# Shaping a minibinder against thiamine-phosphate synthase

The site on Bacteroides fragilis thiamine-phosphate synthase posed a mixed chemical problem. Aromatic and aliphatic side chains on its strands lay beside loops rich in charged groups, so a binder had to cover nonpolar surface while leaving polar atoms with either water or a partner. All structures and outcomes described here were predicted by computation, and none was measured.

Target sequence: MLSLQFITHQTENYSYLESARMALEGGCKWIQLRMKEASPEEVEAVALQLKPLCKAKEAILILDDHVELAKKLEVDGVHLGKKDMPIGEARQMLGEAFIIGGTANTFEDVKLHHAAGADYLGIGPFRFTTTKINLSPVLGLEGYTSILAQMNEADIRIPVVAIGGIVAEDIPAIMETGVNGIALSGAILQAPDPVEETKRILNI

Starting binder, 83 residues: MPLTRRERRRLRRRLRELEEMHEDLASYILSGGDPDAASPELVAAVRRAAGKEDPTDSELMATALRMYFAVPIEIRAIRERLA

Computed backbone of the complex, before any changes:
């Protein structure tokens, strides 16, 4: 059984809010509001509409970055990448009532984020294209297995979602590595019916 | 105002209960929702918190995850009061 985090995206067919609404309608209970290149004011406008929708479905609402806004709006938490505010600083600003997720690409990242107080990790990329310029190595199934073994040896016991280039067909094999869930965006939105695709994924 | 001795004992008992619950939730979640990986009491608590007569596996996991994120908040609050 898997946890599904839906990360919002805007397409030609769907707004950020519509993307989240469809995932919630499909039964997803864990939403990350991510709005590429949006101002804090634009994020706030969508978050104010999304918060009651998540509450009605008893779903977790996470903001990508925007720590001060998350505190102001009293959403459930934030997700922080490596170029965002450090997790330890965010914990000091937010206090104990907020969920903090972190992006990890390596076991060293896992150790740092866990020590800094992360409540969950997004670990990737599973497939996403890696070039020499980016230098973010693709993990694949072996990468997840290795990181999870090292987490077990270090007694690091926090939820992990796999992310990066994942399509629905990958999910059974990824879950067999021992990750707790999957983070998706495009795989759901590119389906002919994103609501039904969300339902289908939740039943894998 | 300083805590009385009786209040400290009550908080310490609650803290132990929460720490055990958090570990039990962790075992349940990390096993992928295996009811044998956690106490029967925890499994029943997750089902009750789901708020439905027959919750799906995904609803149980979502409920367990929310509970898992909530427990450390109370643990840290109690530890601060006992400090």
């Amino acid at each position: 059984m898997l946890s599904l985090q839906f990360i919002t995206h805007q397409t030609e067919n769907y707004s950020y809010l519509e993307s989240a609404r469809m995932a919630l309608e499909g039964g997803c209970k864990w939403i990350q509001l991510r709005m590429k290149e949006a101002s804090p004011e634009e994020v706030e406008a969508v978050a104010l509409q999304l918060k009651p929708l998540c509450k009605a479905k008893e779903a977790i609402l996470i903001l990508d970055d925007h720590v001060e806004l998350a505190k102001k709006l009293e959403v459930d938490g934030v997700h922080l990448g490596k170029k965002d505010m450090p997790i330890g600083e965010a914990r000091q600003m937010l206090g104990e009532a907020f969920i903090i997720g972190g992006t990890a690409n390596t076991f060293e990242d896992v150790k740092l984020h866990h020590a800094a107080g992360a409540d969950y990790l997004g670990i990737g990329p599973f497939r996403f294209t890696t070039t020499k310029i980016n230098l973010s190595p693709v993990l694949g199934l072996e990468g997840y297995t290795s990181i999870l073994a090292q987490m077990n040896e270090a007694d690091i016991r926090i939820p992990v979602v796999a992310i990066g280039g994942i399509v629905a067909e990958d999910i059974p094999a990824i879950m067999e590595t021992g990750v707790n869930g999957i983070a998706l965006s495009g795989a759901i939105l590119q389906a002919p019916d994103p609501v039904e695709e969300t339902k289908r994924i939740l039943n894998i | 105002m300083p805590l009385t001795r009786r209040e400290r004992r009550r908080l310490r008992r609650r803290l132990r209960e929460l720490e055990e619950m958090h570990e039990d939730l962790a075992s349940y979640i990390l096993s992928g929702g295996d009811p044998d990986a956690a106490s029967p009491e925890l499994v029943a608590a997750v089902r009750r918190a789901a708020g439905k007569e027959d919750p799906t596996d995904s609803e149980l996991m979502a409920t367990a995850l929310r509970m898992y994120f909530a427990v450390p908040i109370e643990i840290r609050a109690i530890r601060e009061r006992l400090a």

The binder's third helix made most of the starting interface, running from Asp57 and Met61 at the target's N-terminus, past Phe69 on the strands, to Arg76 beside target Glu96. Its first helix met target Arg157. Each candidate was made from the best design so far, the incumbent, and compared with it. Mutations always refer to the binder.

1. Given Met21→Arg, the binder was predicted to hold the target about as well as before. Neither side chain at this first-helix position made a lasting target contact. Binder Arg76 lost its hydrogen bond to the backbone of target Glu96 at no evident cost, and the starting design remained the incumbent.

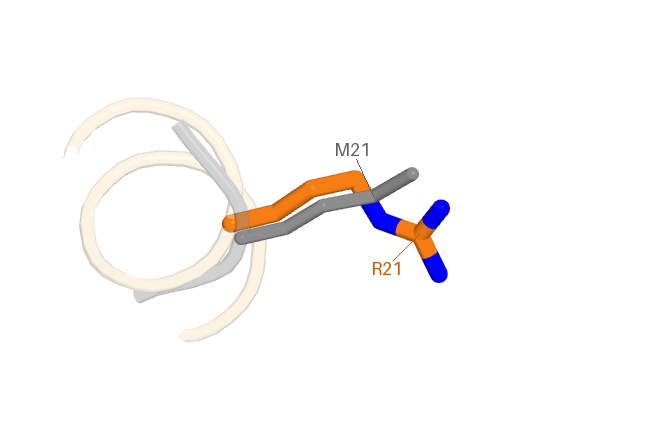
Met21→Arg, with the old side chain gray and the new one orange; target residues, blue in these close-ups, are here too distant to appear. Here and below, any dashes link polar atoms that lie close in one sampled model; the text goes by what most predictions agree on, which may be fewer bonds.

2. Under Ala62→Trp, the modelled interface became stronger. On the third helix, alanine had reached only target Lys29, whereas tryptophan also lay against Trp30 and Ile60 on the target's strands. The broad indole ring probably covered nonpolar surface that a methyl group left open. Binder Leu65 lost contact with target Trp30, but binder Ser58 gained a hydrogen bond to the backbone of target Leu202, and binder Leu60 met target Met1. This candidate became the incumbent.

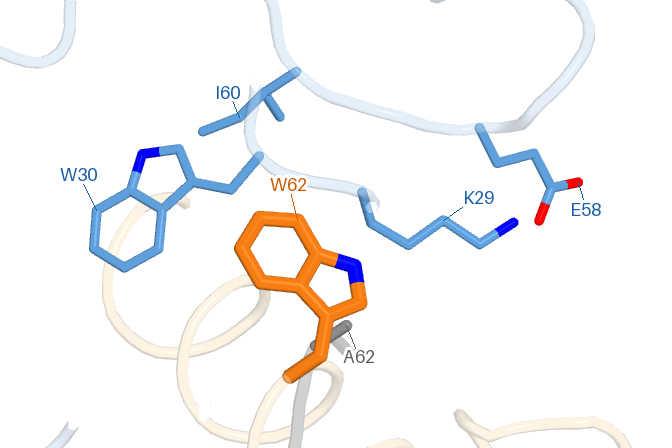
Ala62→Trp with target Lys29, Trp30, Glu58 and Ile60.

3. With Ala26→Leu + Glu80→His, predicted binding improved. Alanine on the first helix had only grazed target Arg157, while leucine rested against both Arg157 and Pro159, plausibly exploiting the hydrocarbon portions of that loop. Binder Tyr68 also gained a hydrogen bond to the backbone of target Asp119. Position 80 had no persistent contact before or after, although the pairing left the individual contributions unresolved. Both mutations were carried forward.

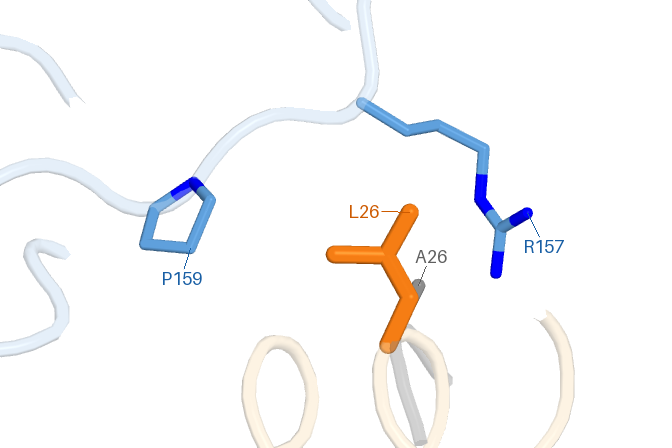
Ala26→Leu with target Arg157 and Pro159.

4. Arg16→Ala left an about equally good binder in the prediction. Neither residue at this first-helix position engaged the target, so removing the charge broke no interface contact. The incumbent stayed.

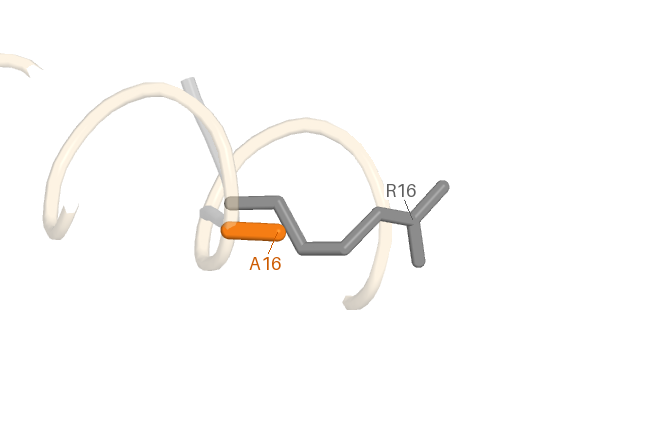
Arg16→Ala, with no target residue near enough to draw.

5. The model suggested that Ala49→Gly left affinity roughly where it was. This second-helix position made no stable target contact with either residue. Glycine tends to loosen helices, but no penalty was apparent, and the incumbent was retained.

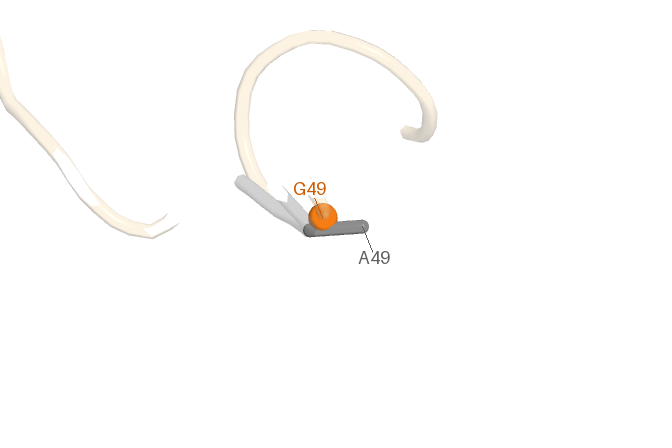
Ala49→Gly, with no target residue in drawing range.

6. Introduced into the incumbent, Asp57→Val + Met61→Trp was a large setback for predicted binding. Valine kept aspartate's contact with target Met1. Binder Met61, however, had stretched along target Met1, Leu2 and Ser3, and tryptophan touched only Ser3. Binder Ile29 lost its hold on target Asn180, and binder Ser58 met target Met1 but lost its hydrogen bond to target Leu202. A rigid ring may have fitted poorly where a flexible chain had lain, though the valine could also have contributed. Neither mutation was kept.

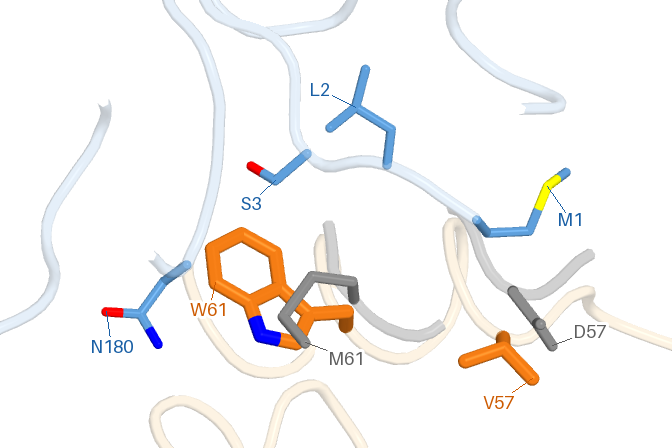
Asp57→Val + Met61→Trp with target Met1, Leu2, Ser3 and Asn180.

7. Given Leu26→Ala + Trp62→Ala, the binder was expected to bind far worse. Position 26 lost target Pro159 and scarcely reached Arg157, while position 62 lost target Trp30 and Ile60, keeping only Lys29. Contacts near the target's N-terminus thinned as well. His80 was now the only difference from the start and evidently could not sustain the earlier gains alone. The incumbent kept both larger side chains.

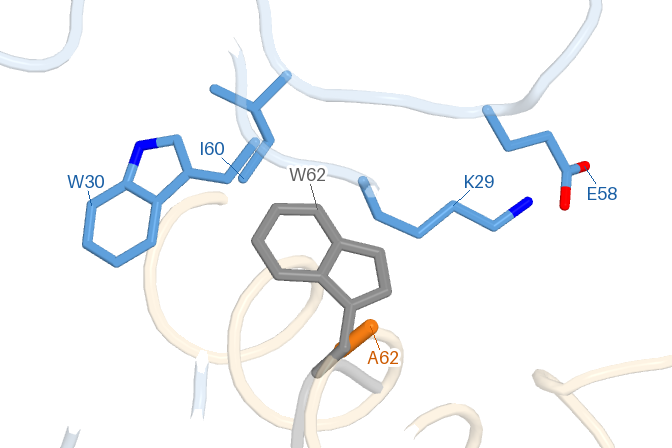
Trp62→Ala with target Lys29, Trp30, Glu58 and Ile60.

8. Under Met61→Arg, the computed interface became weaker. Arginine touched target Met1 and hydrogen-bonded to its backbone, but gave up methionine's contacts with target Leu2 and Ser3. Among other losses, binder Tyr68 no longer bonded to target Asp119. As with tryptophan here, the replacement covered less of the target's N-terminal segment, and the new bond apparently did not compensate. Methionine stayed.

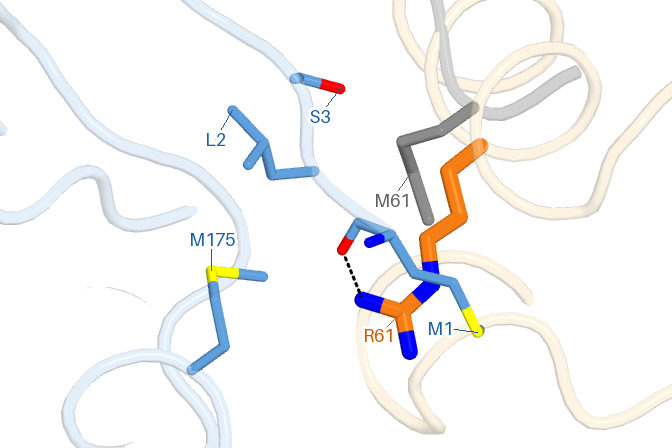
Met61→Arg with target Met1, Leu2, Ser3 and Met175.

9. With Leu42→Ile, predicted binding was essentially unaffected. The swap moved a branch point in a second-helix side chain that had no regular contact with the target in either form. The incumbent was unchanged.

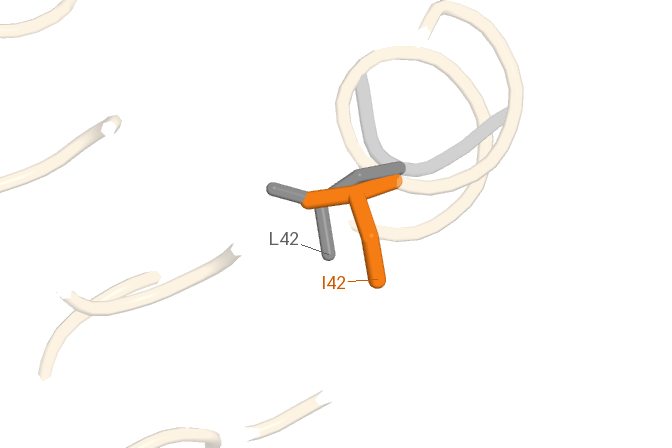
Leu42→Ile, with no target residue close enough to show.

10. Gly32→Lys + Phe69→Leu left a much weaker binder in the model. Phenylalanine had spanned target Trp30, Ile60, Ile99, Asp119 and Tyr120, and the smaller leucine retained only Ile99 and Tyr120. In the binder's loop, Gly32 had formed a backbone-to-backbone hydrogen bond with target Met1, whereas lysine merely brushed target Met175, Glu176 and Gly178. Either loss could have mattered, and the pair was discarded.

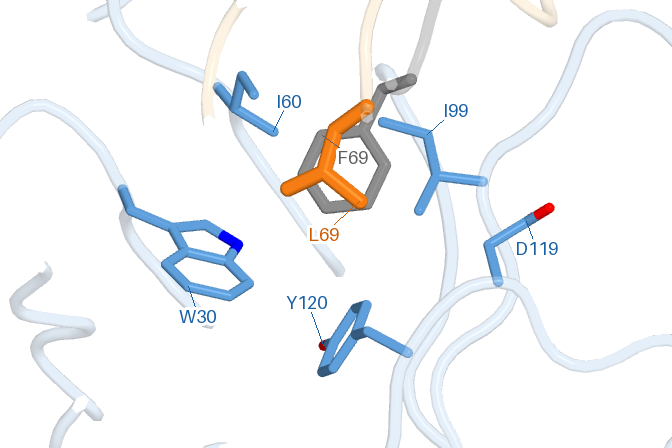
Phe69→Leu with target Trp30, Ile60, Ile99, Asp119 and Tyr120.

11. The model suggested that Arg66→Lys + Phe69→Met left affinity far lower than before. Lysine hydrogen-bonded to the backbone of target Glu58, a residue that arginine had hardly reached. Methionine kept target Trp30 and Ile99 but lost Ile60, Asp119 and Tyr120. A slender nonpolar chain seemed unable to replace a flat ring, although its effect was not separated from the lysine's. The incumbent stood.

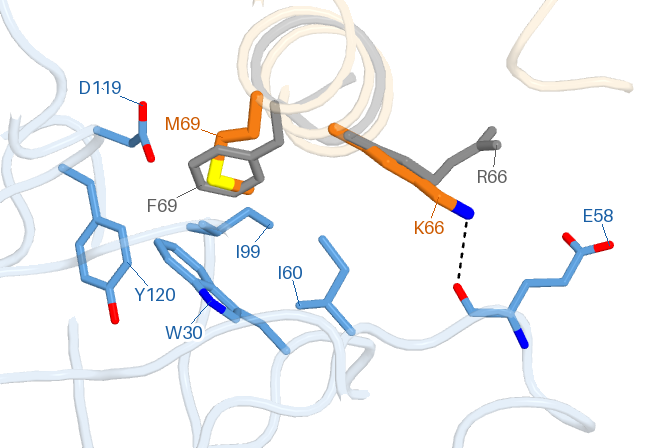
Arg66→Lys + Phe69→Met with target Trp30, Glu58, Ile60, Ile99, Asp119 and Tyr120.

12. Introduced into the incumbent, Leu26→Pro was a severe setback for computed binding. Leucine had leaned on target Arg157 and Pro159, but with proline the binder could not be placed reliably, so no new contacts could be read. Proline lacks the backbone amide hydrogen that a helix uses and may have distorted the first helix. Leucine was retained.

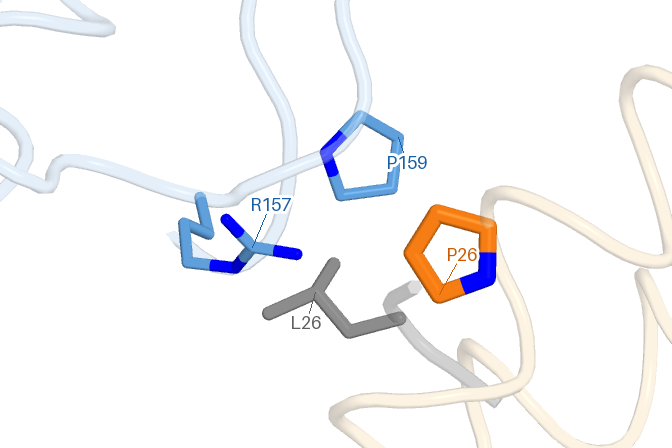
Leu26→Pro with target Arg157 and Pro159.

13. Given His22→Lys + Pro72→Gly, the binder was predicted to bind better. Neither position held a target contact before or after, so the gain appeared indirect. The backbone of binder Glu23 acquired a hydrogen bond to target Arg157, and binder His80 formed one to target Glu96. Removing proline may have let the third helix settle differently, but neither mutation was tested alone. Both entered the new incumbent.

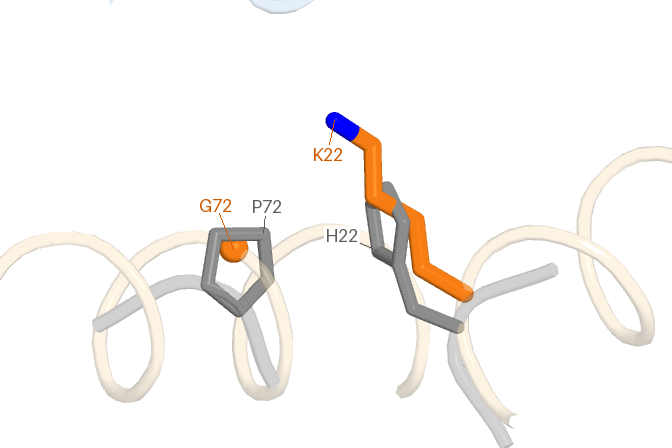
His22→Lys + Pro72→Gly, with no target residue near enough to draw.

14. Under Arg76→Gln, the modelled interface became weaker. Arginine, late in the third helix, had formed a salt bridge with target Asp119 and hydrogen bonds to the backbones of target Glu96 and Phe98, despite lying near the positive target Arg91. Glutamine hydrogen-bonded to that arginine and still touched Glu96, but lost the network. Relieving the repulsion was apparently worth less than those bonds, and the binder kept Arg76.

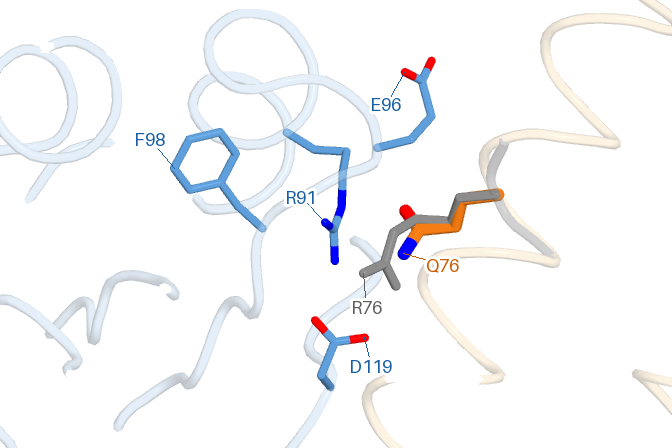
Arg76→Gln with target Arg91, Glu96, Phe98 and Asp119.

15. With Glu23→Ser + Phe69→Tyr, predicted binding suffered greatly, and the binder sat differently on the target. Serine bonded to the backbone of target Arg157 but could not reproduce glutamate's salt bridge. Tyrosine lay against target Glu96 and Ala97, away from the strands that phenylalanine had covered. The cost of burying a hydroxyl, the missing charge pair, or both may have driven the shift. Neither mutation was adopted.

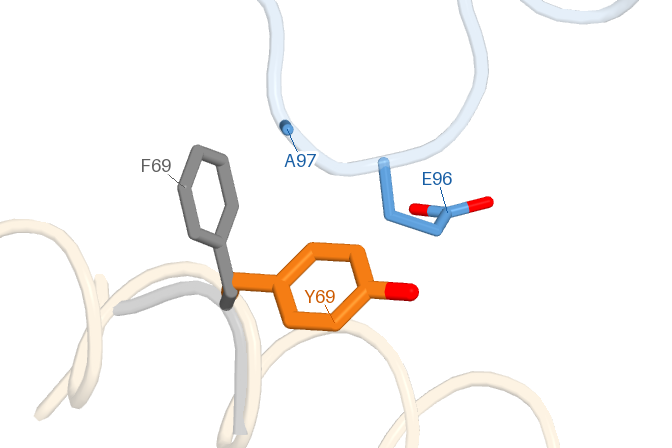
Phe69→Tyr with target Glu96 and Ala97, the old binder laid onto the new pose.

16. Leu30→Ser + Phe69→Leu left a weaker binder in the prediction. Binder Leu30 had rested on target Arg157, while serine only skimmed target Asn180. Leucine at 69 kept just target Ile99, and binder Leu26 and Ile29 both lost target Pro159. Reduced nonpolar coverage by both helices was a plausible cause, and the incumbent stayed.

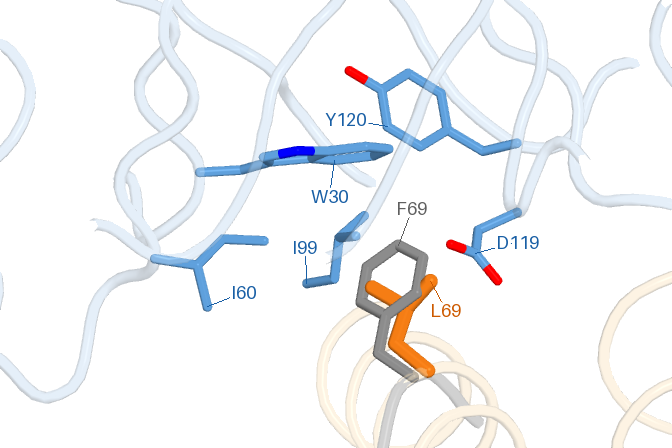
Phe69→Leu with target Trp30, Ile60, Ile99, Asp119 and Tyr120.

17. The model suggested that Gly33→Leu left affinity about where it was. Leucine in this binder loop settled against target Met1, which glycine had only grazed. Meanwhile binder Leu60 lost that same methionine, and binder Ile29 lost target Pro159. Gain and losses may have cancelled, and the mutation was not kept.

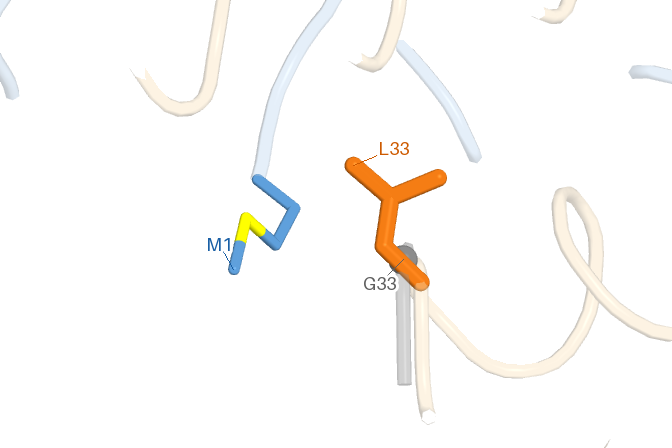
Gly33→Leu with target Met1.

The best design overall was candidate 13, carrying His22→Lys + Ala26→Leu + Ala62→Trp + Pro72→Gly + Glu80→His. Its predicted binding was far better than that of the start, and its interface was modelled with confidence.

Final sequence: MPLTRRERRRLRRRLRELEEMKEDLLSYILSGGDPDAASPELVAAVRRAAGKEDPTDSELMWTALRMYFAVGIEIRAIRHRLA

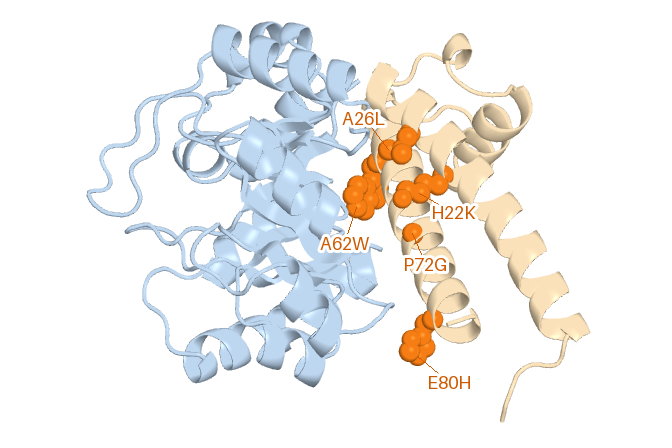
The final complex, with the target pale blue, the binder pale orange and the side chains that differ from the start as orange spheres.

Against this target, the predictions favored broad aromatic side chains over the strands: binder Trp62 against target Lys29, Trp30 and Ile60, and binder Phe69 across the patch around target Ile99 and Tyr120. Every candidate that replaced Phe69 fared worse, though each carried a second mutation. The predictions also favored flexible methionine at binder position 61 along the target's N-terminus, and leucines at 26 and 30 against the loop bearing target Arg157.

Around that nonpolar center, the favored designs paired charges, binder Glu23 with target Arg157 and binder Arg76 with target Asp119, while binder Ser58, Tyr68 and His80 supplied hydrogen bonds. The predictions argued against shrinking the nonpolar anchors, putting proline in a contacting helix, or trading extensive contact for an isolated hydrogen bond. Single mutations away from the interface made little predicted difference.